Changing a nanobody against a SET domain-containing protein

The target is a SET domain-containing protein from Spirurina.

Target sequence: MFVVNDREVREDHKTRALQTLPAFFEIKASKIPKAGLGVFAKIDIPVGLVFGPYQGILLCDSKKADQHGYSWEIRIAGKPSQFVDGSDPRYSNWMRYINSSRFEKEQNLIAFQYNGSVYYRVFRPISEGIELLVWYGNKYGESLGVLCASQRTKRPSIPIEKNPFIF

Starting nanobody, numbered sequentially along the chain: EVQLAESGGGLVEPGGSLRLSCAASGRTFSINFMGWGRQAPGKQRELVATILNDGNPGYVDSVKGRFTISRDNAKNTVYLQMNSLKPEDTAVYYCNAVSFLSPTEVDKSWGQGTQVTVSS

Structure prediction before any mutation:
């Protein structure tokens, strides 16, 4: 598994999420209408890269976690679900700026869980200048009967991967 | 610095096959992935295939199932096997190599390109 590391964070916590952004990405206005900021590739990005973990505040209250659209459900066998909430940029990383894709053709990242954390994997080559867009995976999204939407306030649960090295 | 040399382009009929090669030289030990892009006349260069140093390949939808990327780490060479070629595959094909030196530093290189022309 080829995991890209976050940049080191300095003492100024106000901009933690922005500070963690690797140099080969940039944050600017999303091409998705009304989505605010998005993450764009500054270099070509290969299939098989992994980003993560998605960082945020760990919550047990699904009502609180669903308010902002920055939360992922974490499933732990034998325990109630938890949520990693990236809504506060002081306590999250750059992955909070990655928007969900609106439809399958524009998706280039797939979200998955591994060892209690959420990661994104590149599953399509990303040319320089292209926005990073994540979705739940074609089979999983289809089984839920949902299409990704940029205005969605709640994300569905994502699958747990036993071996993140397999594609 | 990494230098890249492409070869294997040419003229081929629709449905035919070509195999492109890209030999890397120089500071090759730090390369994390190599890939192929292409640029048709009047269009932007597009990435078509990538391969990590562990051999993990990836393709854009338009070439998936027809093109196969592979690498020979001993030779620092990447190959693109192109089957079932279509006129829309006509382009200059460029090899690239990228090193992720740190979250703050990346090196990238492109070759000079090799022409692929698919026409009857």

All structures and outcomes here are computational predictions about the binding interface, not measurements.

Following P103E and K108Y, how does the binder compare with the template, the best design so far, in its binding to the target?

Prediction: It binds far worse. In the starting design, P103 of the CDR3 loop rests against target N5, D6 and R7, and its backbone hydrogen-bonds to that of target A23. Binder K108 lies against target I43. Losing the rigid proline may unsettle the loop, but the mutant cannot be placed reliably, and either substitution could be responsible.

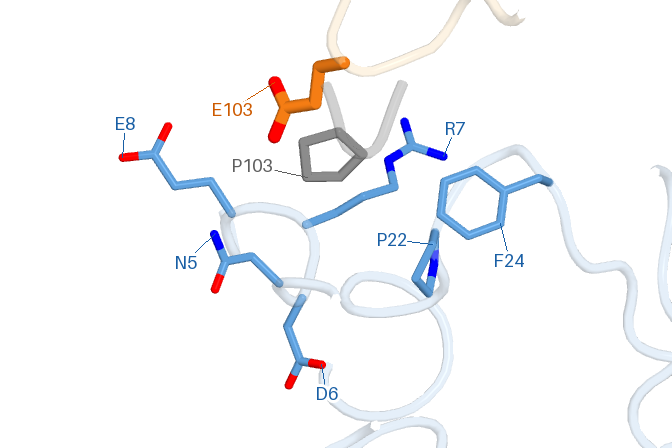
P103E overlaid on the template's pose near target N5, D6 and R7, with the old side chain gray, the new one orange and target residues blue. Only one of the repeated predictions is pictured each time, with dashes for its possible hydrogen bonds; the text follows the consensus of the predictions, so the two can differ.

Would F29S, F33I and P103E disrupt binding to the target?

Prediction: Yes, binding is severely disrupted. In the template's CDR1, F29 makes no lasting target contact, while F33 leans on target P46. The mutant has no dependable binding position. P103E is common to this mutant and the previous one, which makes it a suspect without proving the case.

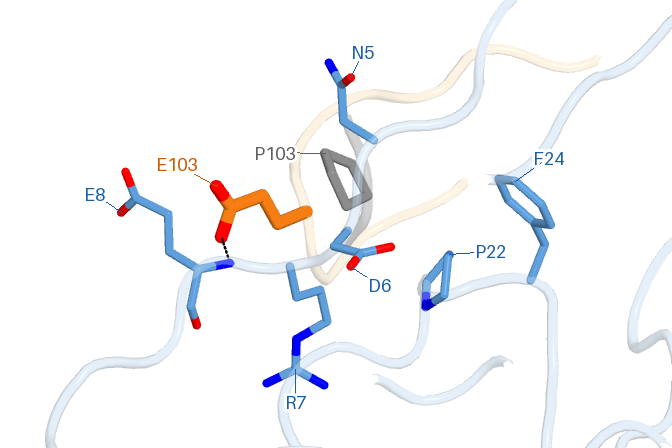
P103E beside target N5, D6, R7 and P22.

Is the mutant with T50Y, N56L and V106I expected to strengthen or weaken binding?

Prediction: It weakens binding greatly. Binder T50, in CDR2, sits against target P46 and hydrogen-bonds to the backbone of target V47. Binder N56 grazes target V47 and G48, and binder V106 meets target F24. No clear pose emerges for the mutant, but tyrosine is plausibly too long to reproduce threonine's close hydrogen bond.

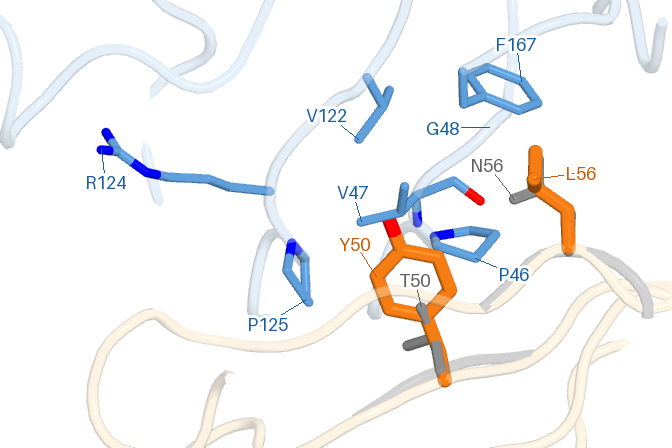
T50Y and N56L overlaid on the template's pose near target P46, V47 and G48.

Is the version with N53T, Y59A and T104N a better binder than the template?

Prediction: Yes, it is the better binder. Binder T104 only rested against target R7, whereas N104 keeps that contact and adds a hydrogen bond, an interaction that suits an amide next to arginine. Binder residue 53 now brushes target F2, and residue 59 stays at the edge of target P125. The new bond is a likely contributor, though it is not tested alone. All three substitutions enter the template.

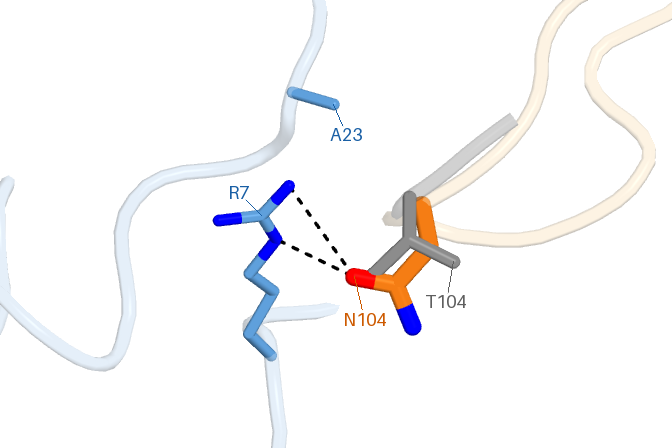
T104N beside target R7 and A23.

Following L52A, N56L and A59F, how does binding compare with the template's?

Prediction: The mutant binds worse. Binder L52 covers target F2, P46 and G48, and alanine holds none of these contacts. Binder L56 keeps target V47 and trades G48 for F167, while binder F59 still only skims target P125. Binder F33 and F100 pick up contacts, but the loss of leucine's nonpolar surface may outweigh them. The template is unchanged.

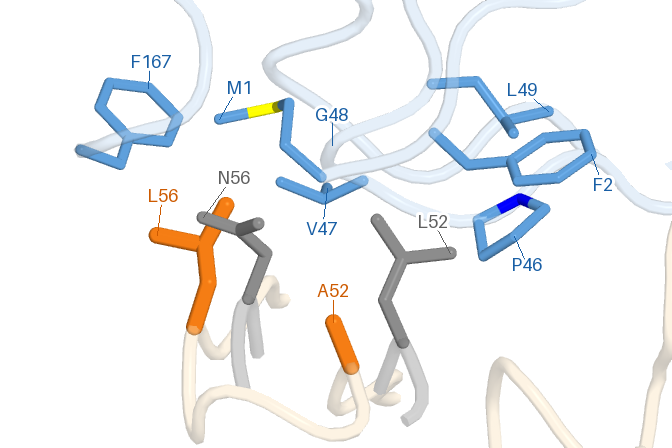
N56L and L52A near target F2, P46, V47, G48 and F167.

Would N32L, T50A and L52V disrupt binding?

Prediction: Yes, and badly. In the template, N32 and L52 both touch target F2, and T50 bonds to the backbone of target V47. Alanine lacks threonine's hydroxyl, and valine has less reach than leucine. Either loss could matter, but the mutant's placement is too uncertain to tell.

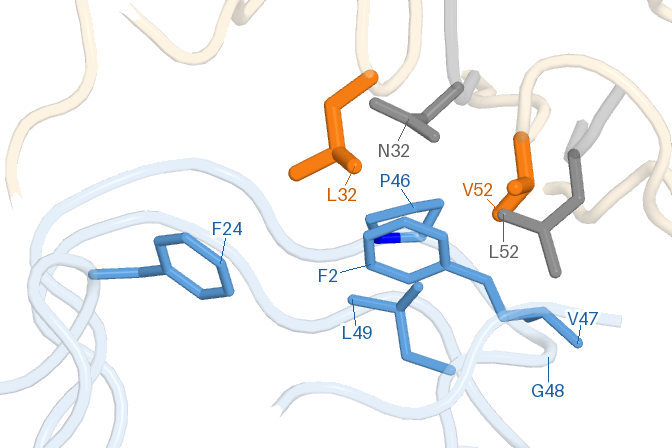
L52V and N32L near target F2, F24, P46 and G48.

Is the mutant with F33A, P57A and D107S expected to strengthen or weaken binding?

Prediction: It strengthens binding. Binder A33 still reaches target P46, binder A57 remains marginal to target V47, and residue 107 has no stable contact in either form. Elsewhere, binder L52 gains target V47 and L49, and binder F100 gains target P46, although a salt bridge between binder D61 and target R124 disappears. Removing the ring at 33 may let these nonpolar side chains settle closer, but the credit cannot be divided. The template takes all three substitutions.

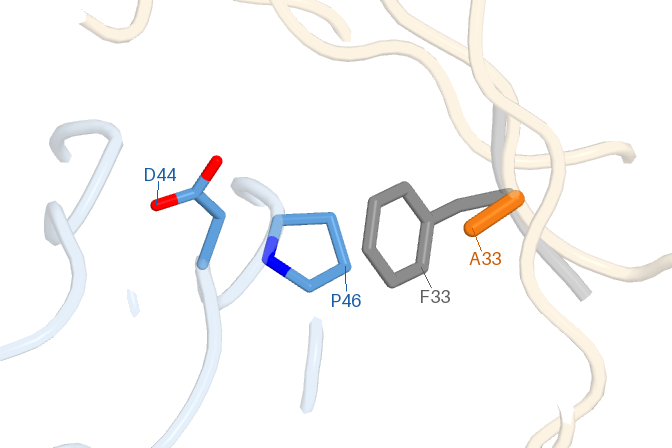
F33A beside target D44 and P46.

Please check this one: is the version with N56Q and P103M a better binder than the template?

Prediction: No, it is a much poorer binder. Binder P103 touches target N5, D6, R7 and P22. Methionine meets only target V4 and N5, and the backbone bond to target A23 is gone. Binder Q56 keeps target G48 and adds F167, while binder L52 loses target V47. Both charged and nonpolar replacements at 103 now accompany large setbacks, suggesting that proline's shape is what counts.

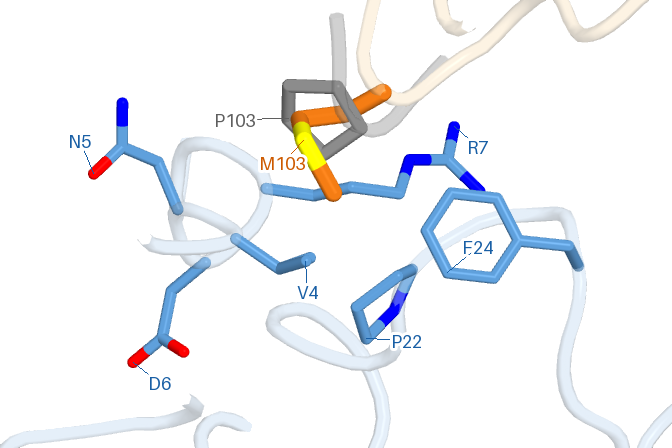
P103M near target V4, N5, D6, R7 and P22.

Following F29S and S30G, how does the binder compare with the template?

Prediction: It binds better. Neither position holds a target contact before or after, so direct contacts do not explain the gain. Elsewhere, binder F100 gains target I45 and binder V106 gains target A23, while binder A33 and L52 let go of target P46 and V47, respectively. Both substitutions are kept. F29S now looks a less likely cause of the second mutant's setback.

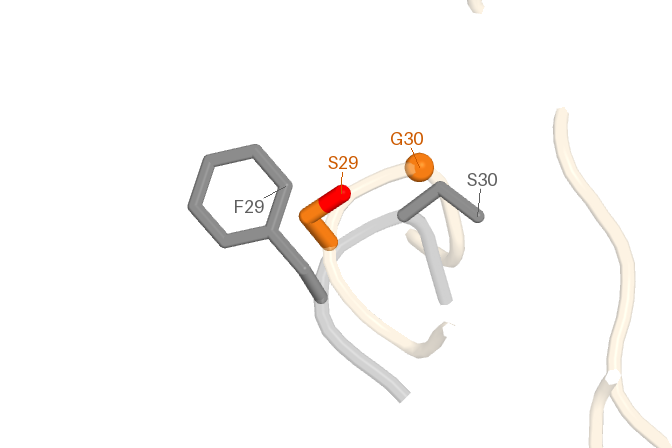
F29S and S30G, with no target residue near enough to be drawn.

Would N56D, L101M and K108A disrupt binding?

Prediction: Yes, binding is weakened. Binder D56 stays against target G48 and forms a salt bridge with target R121, and binder A33 regains target P46. However, binder L101 lay against target F2 and binder K108 against target I43, and neither replacement keeps its contact. The lost packing may cost more than the new charge pair supplies, and the template stands.

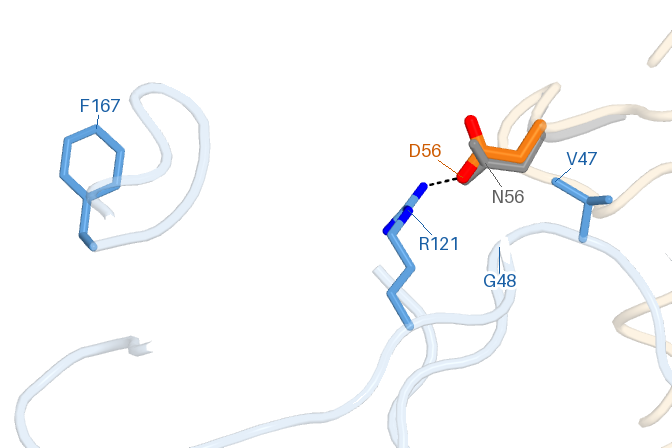
N56D near target V47, G48, R121 and F167.

Is the mutant with T50K and N96L expected to strengthen or weaken binding?

Prediction: It weakens binding sharply. Binder N96 only grazes target D44, whereas T50 makes its close contacts with target P46 and V47. The mutant yields no trustworthy pose. A long, charged lysine seems a poor stand-in for a small hydroxyl-bearing side chain, though N96L may also contribute.

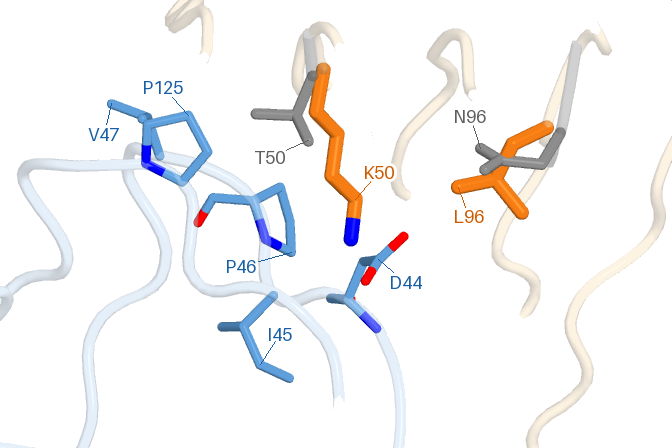
T50K and N96L overlaid on the template's pose near target D44, P46 and V47.

Is the version with T50E, S102T and N104L a better binder than the template?

Prediction: No, it is a far poorer binder. Binder S102 has only a glancing contact with target F24, but leucine at 104 has no side-chain group to hydrogen-bond with target R7. The mutant's position on the target is unresolved. Aromatic, small, positive and negative replacements for binder T50 have all accompanied large losses, which points to a specific need for threonine, although none is tested alone.

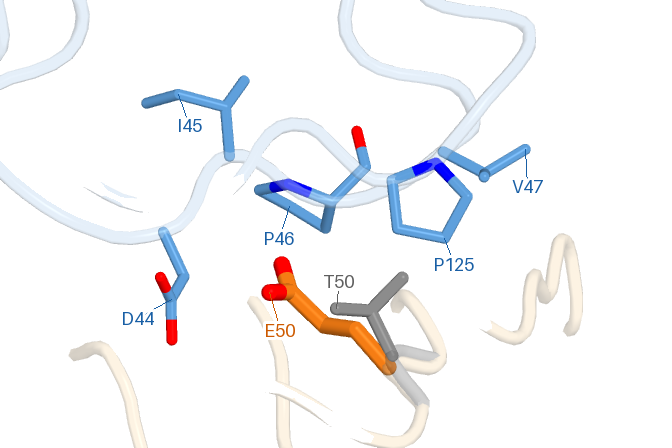
T50E overlaid on the template's pose near target P46, V47 and P125.

Following A59D, F100W and S102L, how does binding compare with the template's?

Prediction: The mutant binds far worse. Binder F100 nestles among target F24, I43, I45, P46 and L49. Tryptophan gives up target I43 and I45 and reaches F2, while binder L52 loses target L49. Binder L102 now meets target V4 and F24, and binder D59 remains peripheral to target P125. Other gains, including a salt bridge from binder K108 to target E128, do not rescue the mutant. The larger ring may fit this nonpolar patch less well.

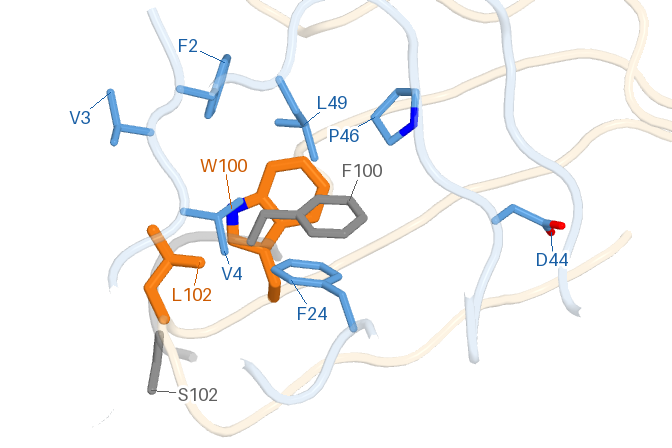
F100W and S102L near target F2, V4, F24, P46 and L49.

Would L52A and D54M disrupt binding?

Prediction: Yes, binding suffers. Binder L52 spans target F2, P46, G48 and L49, whereas alanine merely brushes target V47. Binder D54 touches target F2 and hydrogen-bonds to the backbone of target M1, and its replacement retains only a faint contact with M1. Binder A33 and N56 gain contacts, but F100, V106 and K108 lose some. Both mutants containing L52A fall behind, consistent with a need for leucine's bulk.

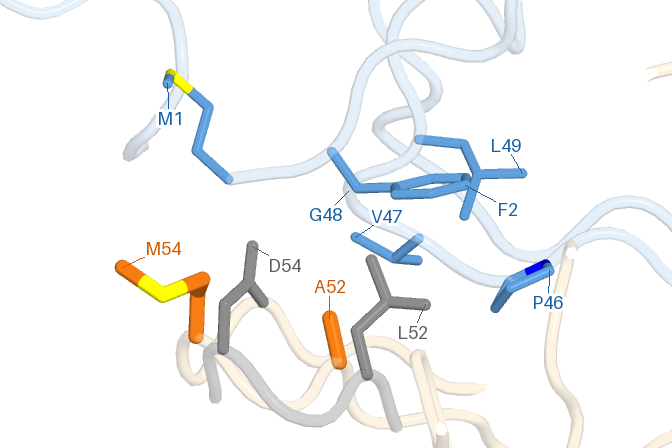
L52A and D54M near target M1, F2, P46 and L49.

Is the mutant with T53L and F100G expected to strengthen or weaken binding?

Prediction: It weakens binding greatly. In the template, T53 rests on target F2 and F100 fills the patch around target F24 and P46. The mutant cannot be positioned with confidence. Glycine removes the whole aromatic side chain and makes the loop more flexible, so it is the likelier cause, though T53L is not excluded.

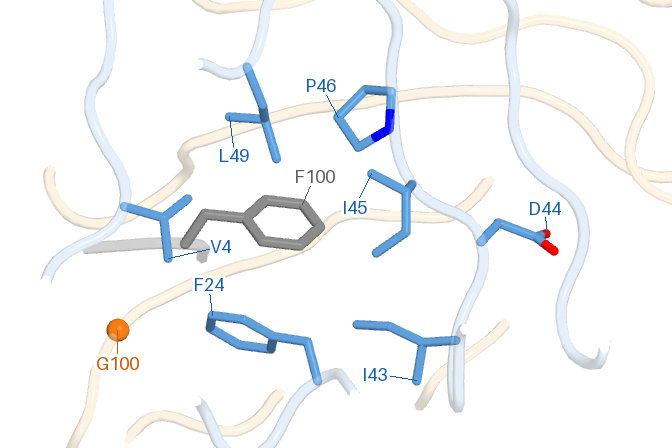
F100G overlaid on the template's pose among target F24, I43, I45, P46 and L49.

The best design overall carries F29S, S30G, F33A, N53T, P57A, Y59A, T104N and D107S. It is predicted to bind far better than the starting nanobody, and its interface is modelled with confidence.

Final sequence: EVQLAESGGGLVEPGGSLRLSCAASGRTSGINAMGWGRQAPGKQRELVATILTDGNAGAVDSVKGRFTISRDNAKNTVYLQMNSLKPEDTAVYYCNAVSFLSPNEVSKSWGQGTQVTVSS

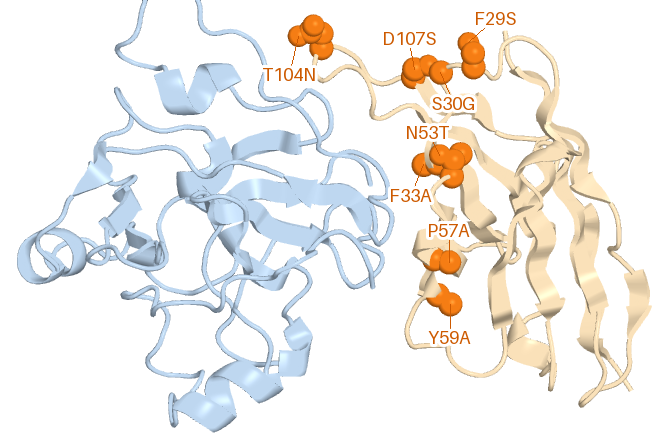
The final complex, with the target pale blue, the binder pale orange and side chains that differ from the start as orange spheres.

The predictions favor a binder that covers the target's nonpolar surface around F2, F24 and I43 to L49 with closely fitted side chains: phenylalanine at binder position 100 and leucine at 52, supported by binder L101, V106 and K108. Binder N32 and T53 add contact with target F2, and framework L47 lies against target D44, P125 and S127.

They also favor hydrogen bonds around that packing. These come from threonine at 50 to the backbone of target V47, aspartate at 54 to the backbone of target M1, asparagine at 104 to target R7, and the backbone of proline at 103 to that of target A23.

Small side chains at binder positions 29, 30, 33, 57, 59 and 107 are compatible with better predicted binding. The changes to avoid are replacing T50 or P103, shortening L52, enlarging or removing the ring of F100, and trading established packing for a new salt bridge. Because every mutant combines substitutions, these preferences for single positions remain inferences.